Interviewer: What surface does this nanobody cover on its target, a LysR substrate-binding domain-containing protein from Enterobacteriaceae?

The target sequence is: MRRGKLDAALVALPLETSGLSVTPLGWQESMIVALPALWPEAALLSLSLKSLSHRPLFWFKRERNPAFFDYTRHIFSHAGYSPACIEEPLEHDVLLARIAQGDGLSLLPASFSAIQRRGVIFLPLTDTELRISTGLLMLPENVKKLAWLQTVMAQSLINSD

The starting binder is: EVQLQESGGGLVQAGGSLRLSCAASGSLSNVLIAGWYRQAPGKQREVVAVIFSNDDTGYVDSVKGRFTISRDNAKNTVYLQMNSLKPEDTAVYYCNVEKGRNGGNQEWGKGTLVTVSS

Backbone model:
């Protein structure tokens, strides 16, 4: 979220915020694997994190969201998941293109599978502990002004499962 | 470098069973993923089953419950037990192993023909 130019943003929780309003939208979704269609794993019905340690993982840097990063690190450790990480591209379409080329896999919210890309396959994880919650991040002065958005988005996400 | 040799193919009637073996010329203990693939006449080669270094297994939907992949590191061999065979399973079956953490070296066998008669 850029300072002073952005009214609201959707963010992953947990999120450490200072001076910003975070409204949980009441929705949790599972994480899903996005992987190259060329890999043998792509033909399977589901995957475990433990079985994917041999594949590079596109992942975000801790400073972008320390709380969520540490949460996922705990889940990875518990699952025995220890991949080599590659820095995630800033743009999602660039990420999917690099996955299609076979550069690595990514873990994404399950809703992201609605955006398809040739050469990328989405598969569920058997690891049910890795989940993502979504919140609405706003400047405090915008909370009243955009209160309708909080209500609409919370209802929309609850109904999408 | 690991060389792979498949065996155990042949002609079998529908409902029958075959066990394929893939003998490796070197150790399989450092193989990250091993798998069986098949290529039916006029079709692209497709994955059938995989086994990971932690011994987890994965199967395509068309063979799940009928085929079992396994390995014996002492014998440097990967197996595919094929039960309840159907004519649709007719194909050349290939063994593949992947070493190397970053999508490293793959080695392929030359294939063994499985024919399932109706």
């Amino acid at each position: 979220m850029r300072r002073g130019k952005l009214d609201a943003a959707l963010v992953a929780l947990p999120l450490e915020t200072s001076g910003l309003s975070v409204t949980p939208l009441g929705w949790q979704e599972s994480m899903i694997v996005a992987l190259p269609a060329l890999w043998p794993e792509a033909a399977l019905l589901s995957l475990s994190l433990k079985s994917l340690s041999h594949r590079p993982l596109f992942w975000f840097k801790r400073e972008r969201n320390p709380a969520f990063f540490d949460y996922t690190r705990h889940i990875f450790s518990h699952a025995g998941y220890s991949p080599a990480c590659i820095e995630e591209p800033l743009e999602h379409d660039v990420l999917l293109a690099r996955i299609a080329q076979g550069d690595g896999l990514s873990l994404l919210p399950a809703s992201f599978s609605a955006i398809q890309r040739r050469g990328v396959i989405f598969l569920p994880l058997t690891d049910t502990e890795l989940r993502i919650s979504t919140g609405l991040l706003m400047l405090p002065e915008n909370v009243k002004k955009l209160a309708w958005l909080q209500t609409v988005m919370a209802q929309s996400l609850i109904n999408s499962d | 470098e690991v060389q792979l040799q498949e065996s155990g193919g042949g002609l079998v009637q529908a409902g029958g069973s075959l066990r394929l073996s893939c003998a490796a010329s070197g150790s399989l203990s450092n193989v990250l993923i091993a798998g069986w693939y098949r290529q039916a006449p006029g079709k692209q080669r497709e994955v059938v089953a995989v086994i990971f270094s932690n011994d987890d297994t994965g199967y395509v939907d068309s063979v799940k419950g009928r085929f079992t992949i396994s390995r014996d590191n002492a014998k440097n061999t990967v197996y595919l037990q094929m039960n309840s065979l159907k004519p649709e399973d007719t194909a050349v079956y290939y063994c593949n192993v992947e070493k190397g953490r970053n999508g490293g070296n793959q080695e392929w066998g030359k294939g063994t023909l499985v024919t399932v008669s109706s």

Designer: It covers a patch of helix and loop, with the target's nonpolar Pro40, Ala43 and Leu44 alongside its polar Glu41, Lys50, Ser51, His54 and Arg55. Numbering runs sequentially along each chain, without an antibody scheme. Structures and outcomes here are all computed, so experiments might show something different.

Interviewer: Is the binder replacement Gly100Ser expected to enhance or reduce affinity?

Designer: Neither is expected. This CDR3 glycine has no stable contact, and serine only grazes target Arg55. The starting design remains the current lead, the one each step builds on.

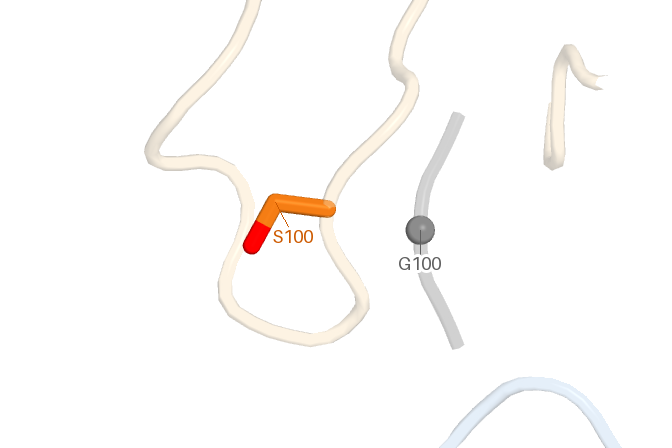
Gly100Ser, with no target residue near enough to draw; close-ups show the old side chain in gray, the new in orange and target residues in blue. These views use one predicted model apiece and draw its polar contacts as dashes; some don't hold up in repeat predictions, and the text doesn't count them.

Interviewer: If we swap in Gly58Ser, does the binder hold on any differently?

Designer: Yes, its predicted hold is far weaker. Gly58 in CDR2 lightly brushes target Leu44, and with serine no reliable binding arrangement emerges. There may be too little room for a side chain.

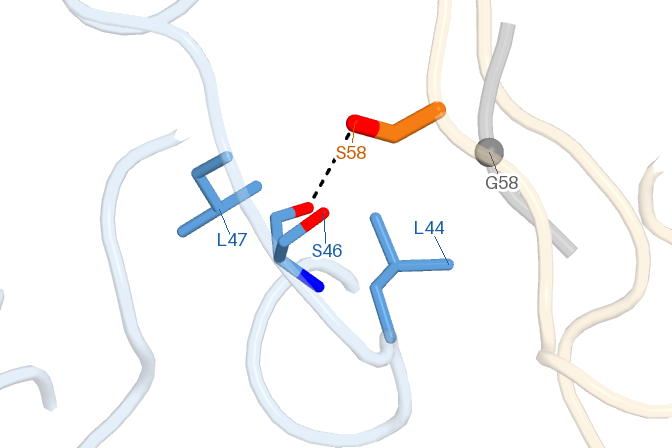
Gly58Ser with target Leu44, Ser46 and Leu47.

Interviewer: I'm thinking about Asn54Glu. Is it worth it?

Designer: Not for binding; little change is expected. Either CDR2 residue rests against target Lys50, and the added charge yields no salt bridge. Binder Asp56 loses its hydrogen bond to target Ser51, and binder Arg101 its packing against target His54. We keep asparagine.

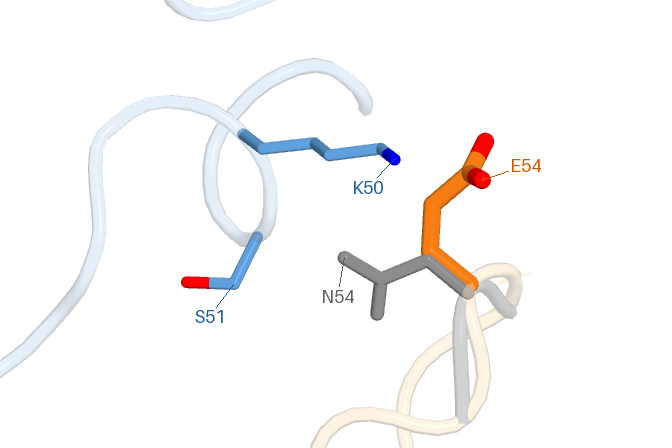
Asn54Glu with target Lys50 and Ser51.

Interviewer: Should Ser53Pro raise or lower affinity?

Designer: It is expected to raise it, and becomes the current lead. Serine has no lasting contact, whereas proline lies against target His54. Binder Asp56 gains a salt bridge to target Lys50, though binder Arg101 stops packing against the histidine. Proline restricts the backbone, so it may steady CDR2 while adding contact surface.

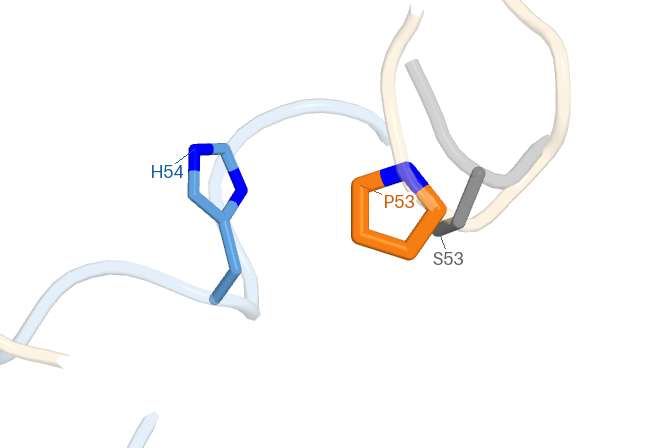
Ser53Pro with target His54.

Interviewer: Does adding Arg101Glu change the hold?

Designer: Not really; predicted binding is about the same, so arginine stays. It skims the target from Ser53 to Pro56, while glutamate finds no regular partner. Charge at this CDR3 position seems to matter little.

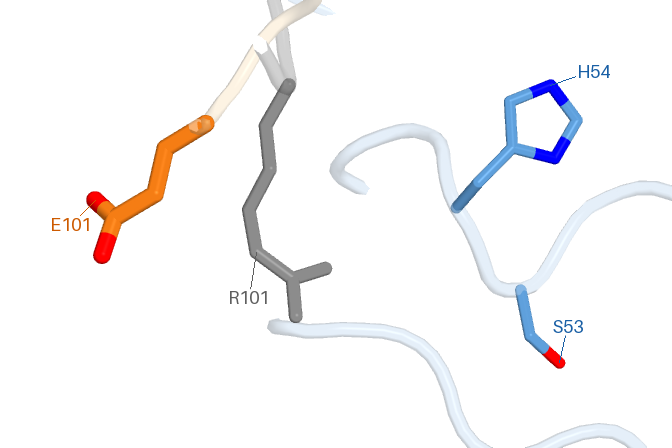
Arg101Glu with target Ser53 and His54.

Interviewer: Would Pro53Thr be worthwhile?

Designer: Probably not; binding is predicted to fall. Threonine gives up proline's contact with target His54, and binder Val50 loses its packing against target Pro40. Binder Arg101 returns to the histidine, apparently without making up the difference. Proline stays.

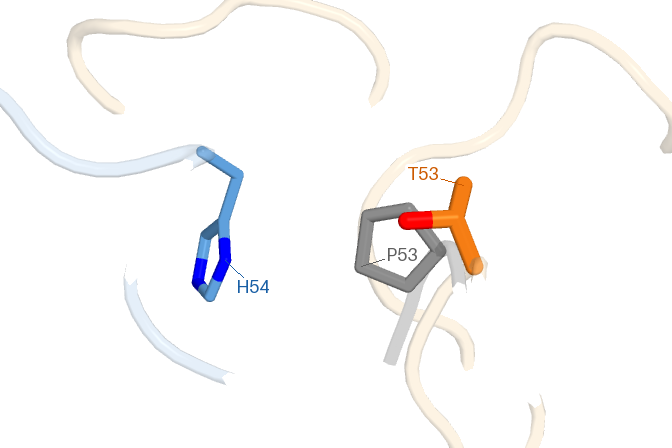
Pro53Thr with target His54.

Interviewer: Are Leu32Phe, Glu98Pro and Asn102Asp together expected to enhance or reduce affinity?

Designer: They are expected to reduce it greatly. In the current lead, Leu32 in CDR1 meets target His54, Glu98 in CDR3 forms a salt bridge with target Arg55, and Asn102 brushes target loop residues including Asp103. The variant has no dependable placement. Removing the bridging charge could contribute, but this step cannot separate the replacements.

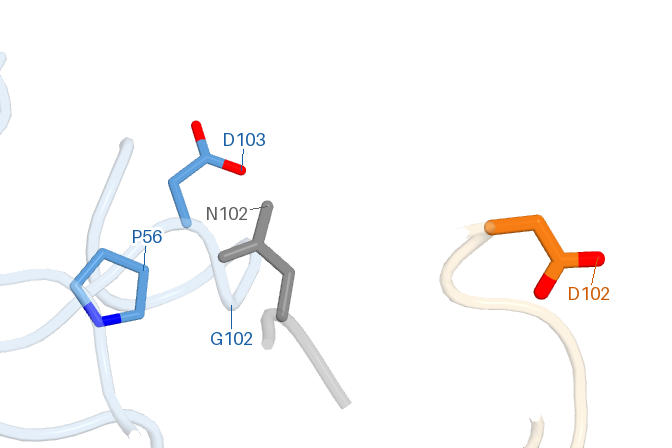
Asn102Asp, overlaid on the earlier design's pose, with target Pro56, Gly102 and Asp103.

Interviewer: With Gly58Pro, does the binder grip any differently?

Designer: Yes, it is predicted to lose much of its grip. Glycine's light touch on target Leu44 gives way to an uncertain complex, as it does with serine. The position may need glycine's small size or its backbone freedom.

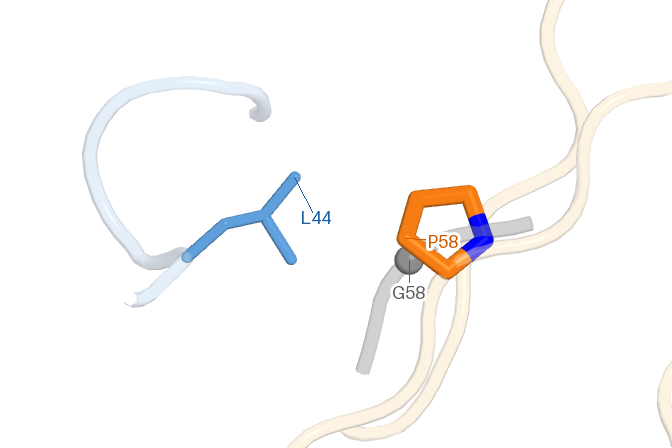
Gly58Pro with target Leu44.

Interviewer: How about Leu32Val, Phe52Leu and Tyr59Leu in one step? Worth it?

Designer: Probably not; predicted binding drops sharply, and the binder shifts. Its residue 32 still meets target His54, but residue 52 in CDR2 trades target Glu41, Ser51 and His54 for Leu44. Binder residue 59 goes from grazing that leucine to a backbone-to-backbone hydrogen bond with target Ala43.

Binder Ile33 and Val50 gain packing, but Pro53 leaves the target histidine, and binder Asn54 and Asp56 lose their hydrogen bond and salt bridge to target Lys50. The new contacts apparently cannot replace the original CDR2 fit.

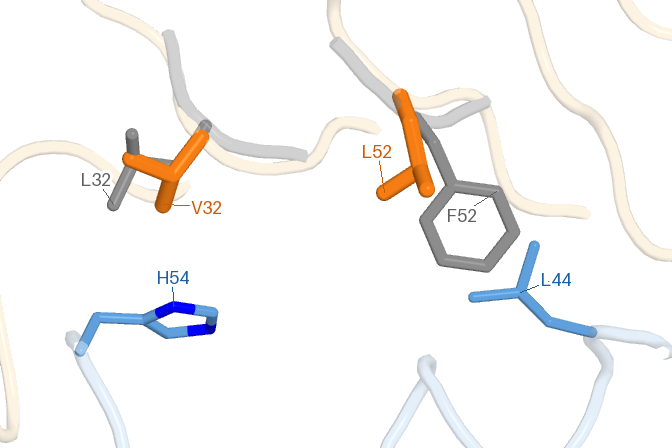
Phe52Leu and Leu32Val, with the old binder overlaid on the new pose, beside target Leu44 and His54.

Interviewer: Which way should Phe52Ser, Asn54Ser and Arg101Ile move affinity?

Designer: A large reduction is expected, with no trustworthy arrangement of the complex. They replace the aromatic ring, an asparagine bonded to the backbone of target Lys50, and a loosely engaged arginine. Serine cannot fill the ring's space, a plausible cause that this step does not isolate.

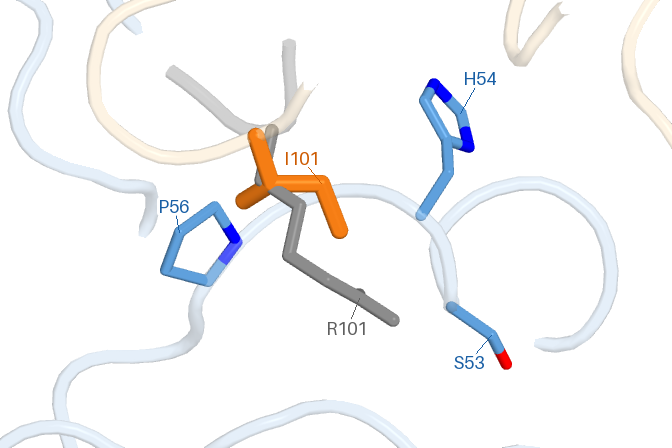
Arg101Ile, overlaid on the earlier design's pose, with target Ser53, His54 and Pro56.

Interviewer: If we swap in Phe52Tyr, Asp56Glu and Gly58Arg, does the hold change?

Designer: Yes, the modelled hold is far weaker, and the new contacts are uncertain. The current lead has its ring against target Glu41, Ser51 and His54, its aspartate bonded to target Lys50 and Ser51, and its glycine beside target Leu44. Each replacement adds bulk, so CDR2 may become crowded, although losing glycine could be enough.

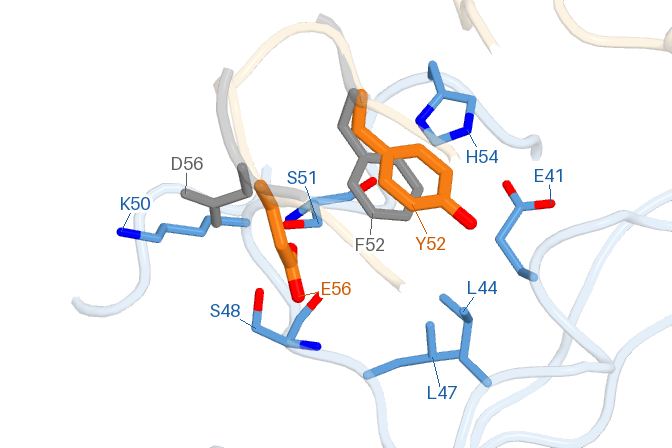
Phe52Tyr and Asp56Glu, overlaid on the earlier design's pose, with target residues including Glu41, Lys50, Ser51 and His54.

Interviewer: Is Arg101Asp worth making?

Designer: Not for binding, which is predicted to stay about level. Arginine's glancing contacts with target Ser53 through Pro56 disappear, and aspartate, like glutamate, makes no steady ones. The current lead stands.

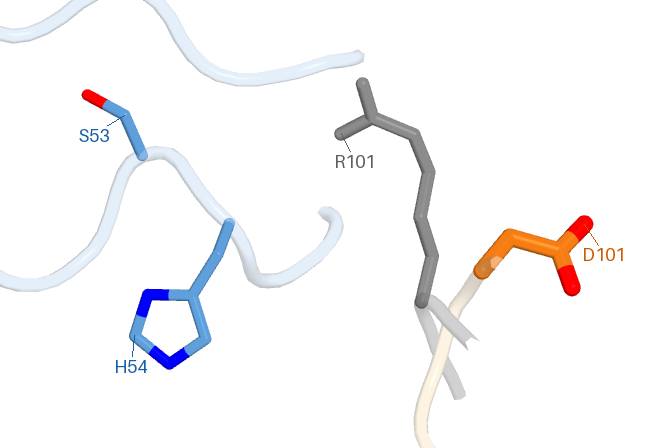
Arg101Asp with target Ser53 and His54.

Interviewer: Is Phe52Asp alone likely to enhance or reduce affinity?

Designer: It is expected to reduce it severely. The ring's packing against target Glu41, Ser51 and His54 goes, and no convincing fit takes its place. Aspartate offers much less surface and may also repel that glutamate.

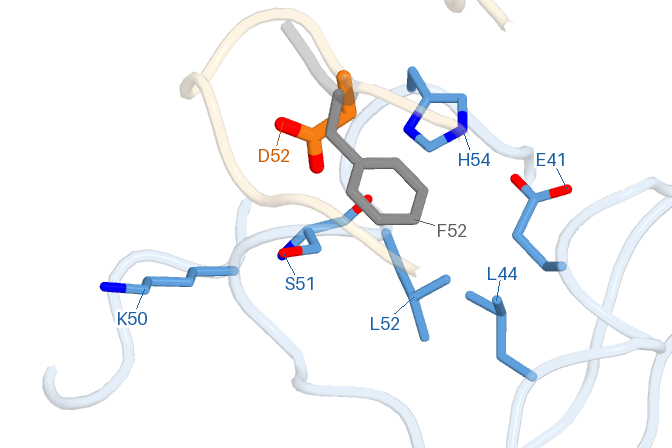
Phe52Asp, overlaid on the earlier design's pose, with target residues including Glu41, Leu44, Ser51 and His54.

Interviewer: Do Pro53Tyr, Asp56Leu and Tyr59Lys together alter the grip?

Designer: Yes, the predicted grip is much poorer, with no clear placement. The original residues contact target His54, Lys50 and Ser51, with tyrosine just reaching Leu44. Leucine cannot reproduce aspartate's polar bonds, and losing proline may loosen the loop, but their separate costs here are unknown.

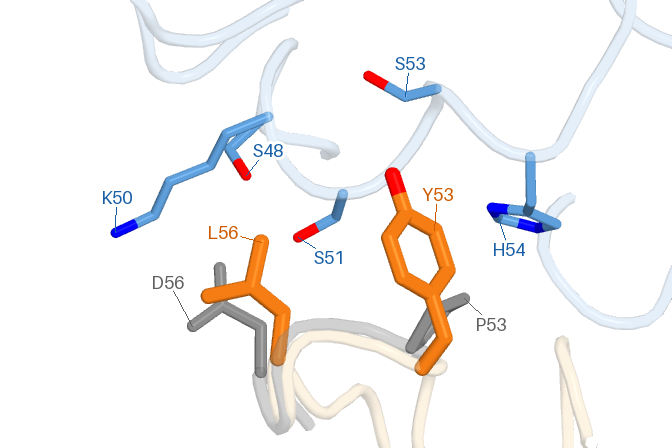
Asp56Leu and Pro53Tyr, overlaid on the earlier design's pose, with target residues including Lys50, Ser51 and His54.

Interviewer: I'm considering Ile33Leu. Worth it?

Designer: Probably, yes. A gain in binding is predicted, making this the current lead. Isoleucine in CDR1 only skims target Pro40, Glu41, His54 and Arg55, while leucine settles against that proline. The two are the same size, so the different branching probably suits its nonpolar ring. The backbone of binder Arg101 also gains a hydrogen bond to target Arg55.

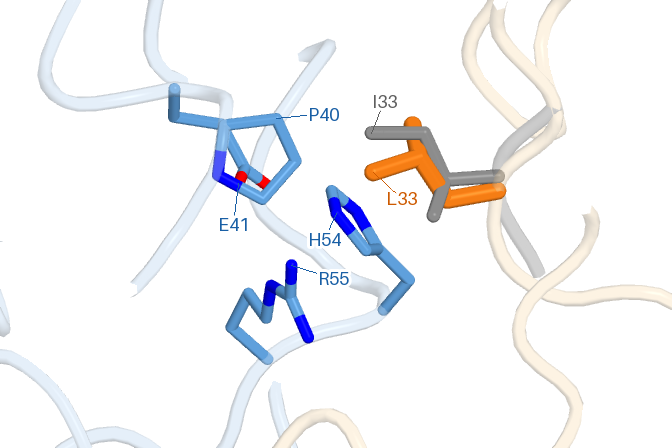
Ile33Leu with target Pro40, Glu41, His54 and Arg55.

Interviewer: Should Lys99Leu, Arg101Pro and Gly104Ala together strengthen or weaken binding?

Designer: They are expected to strengthen it, and all three join the current lead. CDR3 positions 99 and 104 have no persistent target contact before or after. By now, Arg101 hydrogen-bonds with target Ser53, His54 and Arg55 and rests against His54 and Pro56. Proline keeps only the contact with target Pro56, against which binder Asn102 now packs too.

The contacts alone do not explain the gain. A more favorable loop shape might, but no single replacement can take the credit.

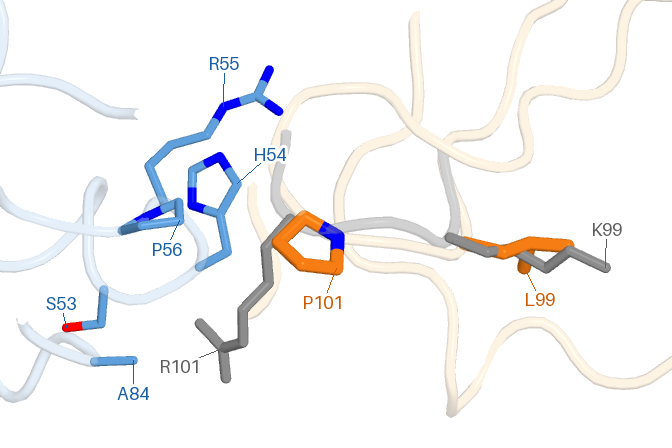
Arg101Pro and Lys99Leu with target Ser53, His54, Arg55, Pro56 and Ala84.

Interviewer: If we bring in Val50Gly, Tyr59Ile and Gly103Val, does it hold differently?

Designer: Yes, it is predicted to hold far less well, so we leave them out. Binder Val50 sits against target Pro40, binder Tyr59 brushes target Leu44, and binder Gly103 grazes target Trp39 and Arg55. The variant's placement is unresolved. Removing valine may leave a gap, while adding one to CDR3 may strain the loop.

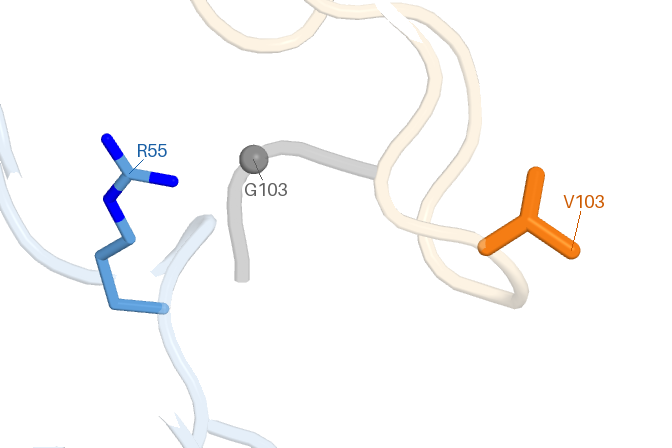
Gly103Val, overlaid on the earlier design's pose, with target Arg55.

Interviewer: Are Leu33Ser, Asp56Val and Gly58Asp worth a step?

Designer: Probably not; a steep fall in binding is predicted, with no reliable fit. They remove the leucine against target Pro40, the aspartate bonded to target Lys50 and Ser51, and the glycine beside target Leu44. Any of those losses could contribute.

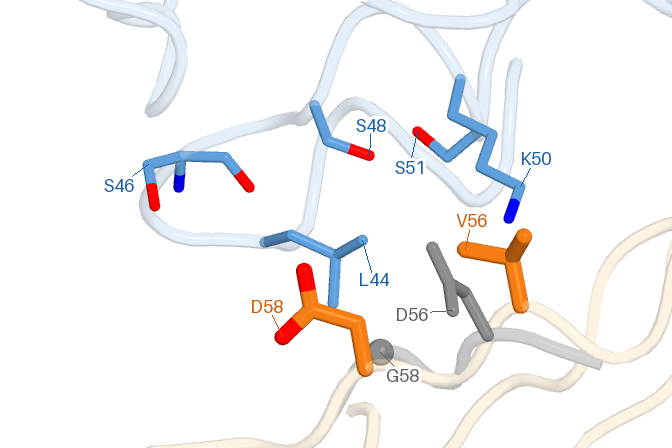
Asp56Val and Gly58Asp with target Leu44, Ser46, Ser48, Lys50 and Ser51.

Interviewer: Which design comes out best overall?

Designer: The one carrying Ile33Leu, Ser53Pro, Lys99Leu, Arg101Pro and Gly104Ala. Its predicted binding is far better than the starting design's, and its interface is modelled with confidence.

Its sequence is: EVQLQESGGGLVQAGGSLRLSCAASGSLSNVLLAGWYRQAPGKQREVVAVIFPNDDTGYVDSVKGRFTISRDNAKNTVYLQMNSLKPEDTAVYYCNVELGPNGANQEWGKGTLVTVSS

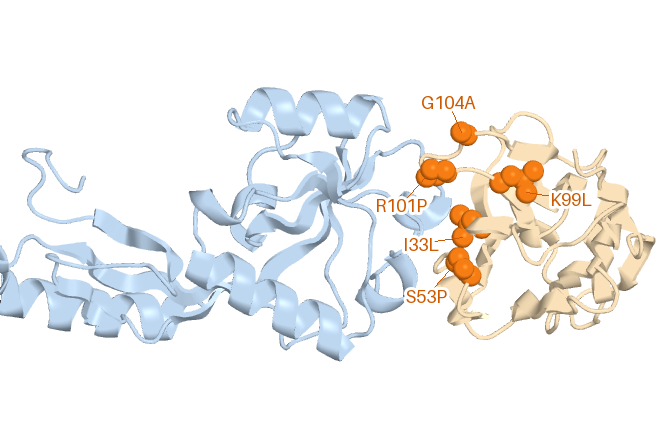
The whole final complex, with the target pale blue, the binder pale orange and side chains that differ from the start as orange spheres.

Interviewer: So what does this target want from a binder?

Designer: The predictions favor nonpolar side chains around target Pro40, supplied by binder Leu33, Val47 and Val50. In CDR2 they favor aromatic Phe52 across target Glu41, Ser51 and His54, with binder Pro53 against the same histidine and glycine at 58.

The favored design also pairs acidic binder Asp56 and Glu98 with target Lys50 and Arg55, respectively, though neither acid is replaced alone. Binder Pro101 and Asn102 cover target Pro56, in a CDR3 whose replacements are supported only as a group.

The predictions argue against serine or proline at binder position 58, aspartate at 52 and threonine at 53, and extra negative charge at 54 or 101 brings no expected gain. They also suggest care with lightly contacting positions: Gly58 hardly meets the target, yet every variant that replaces it is predicted to bind far worse.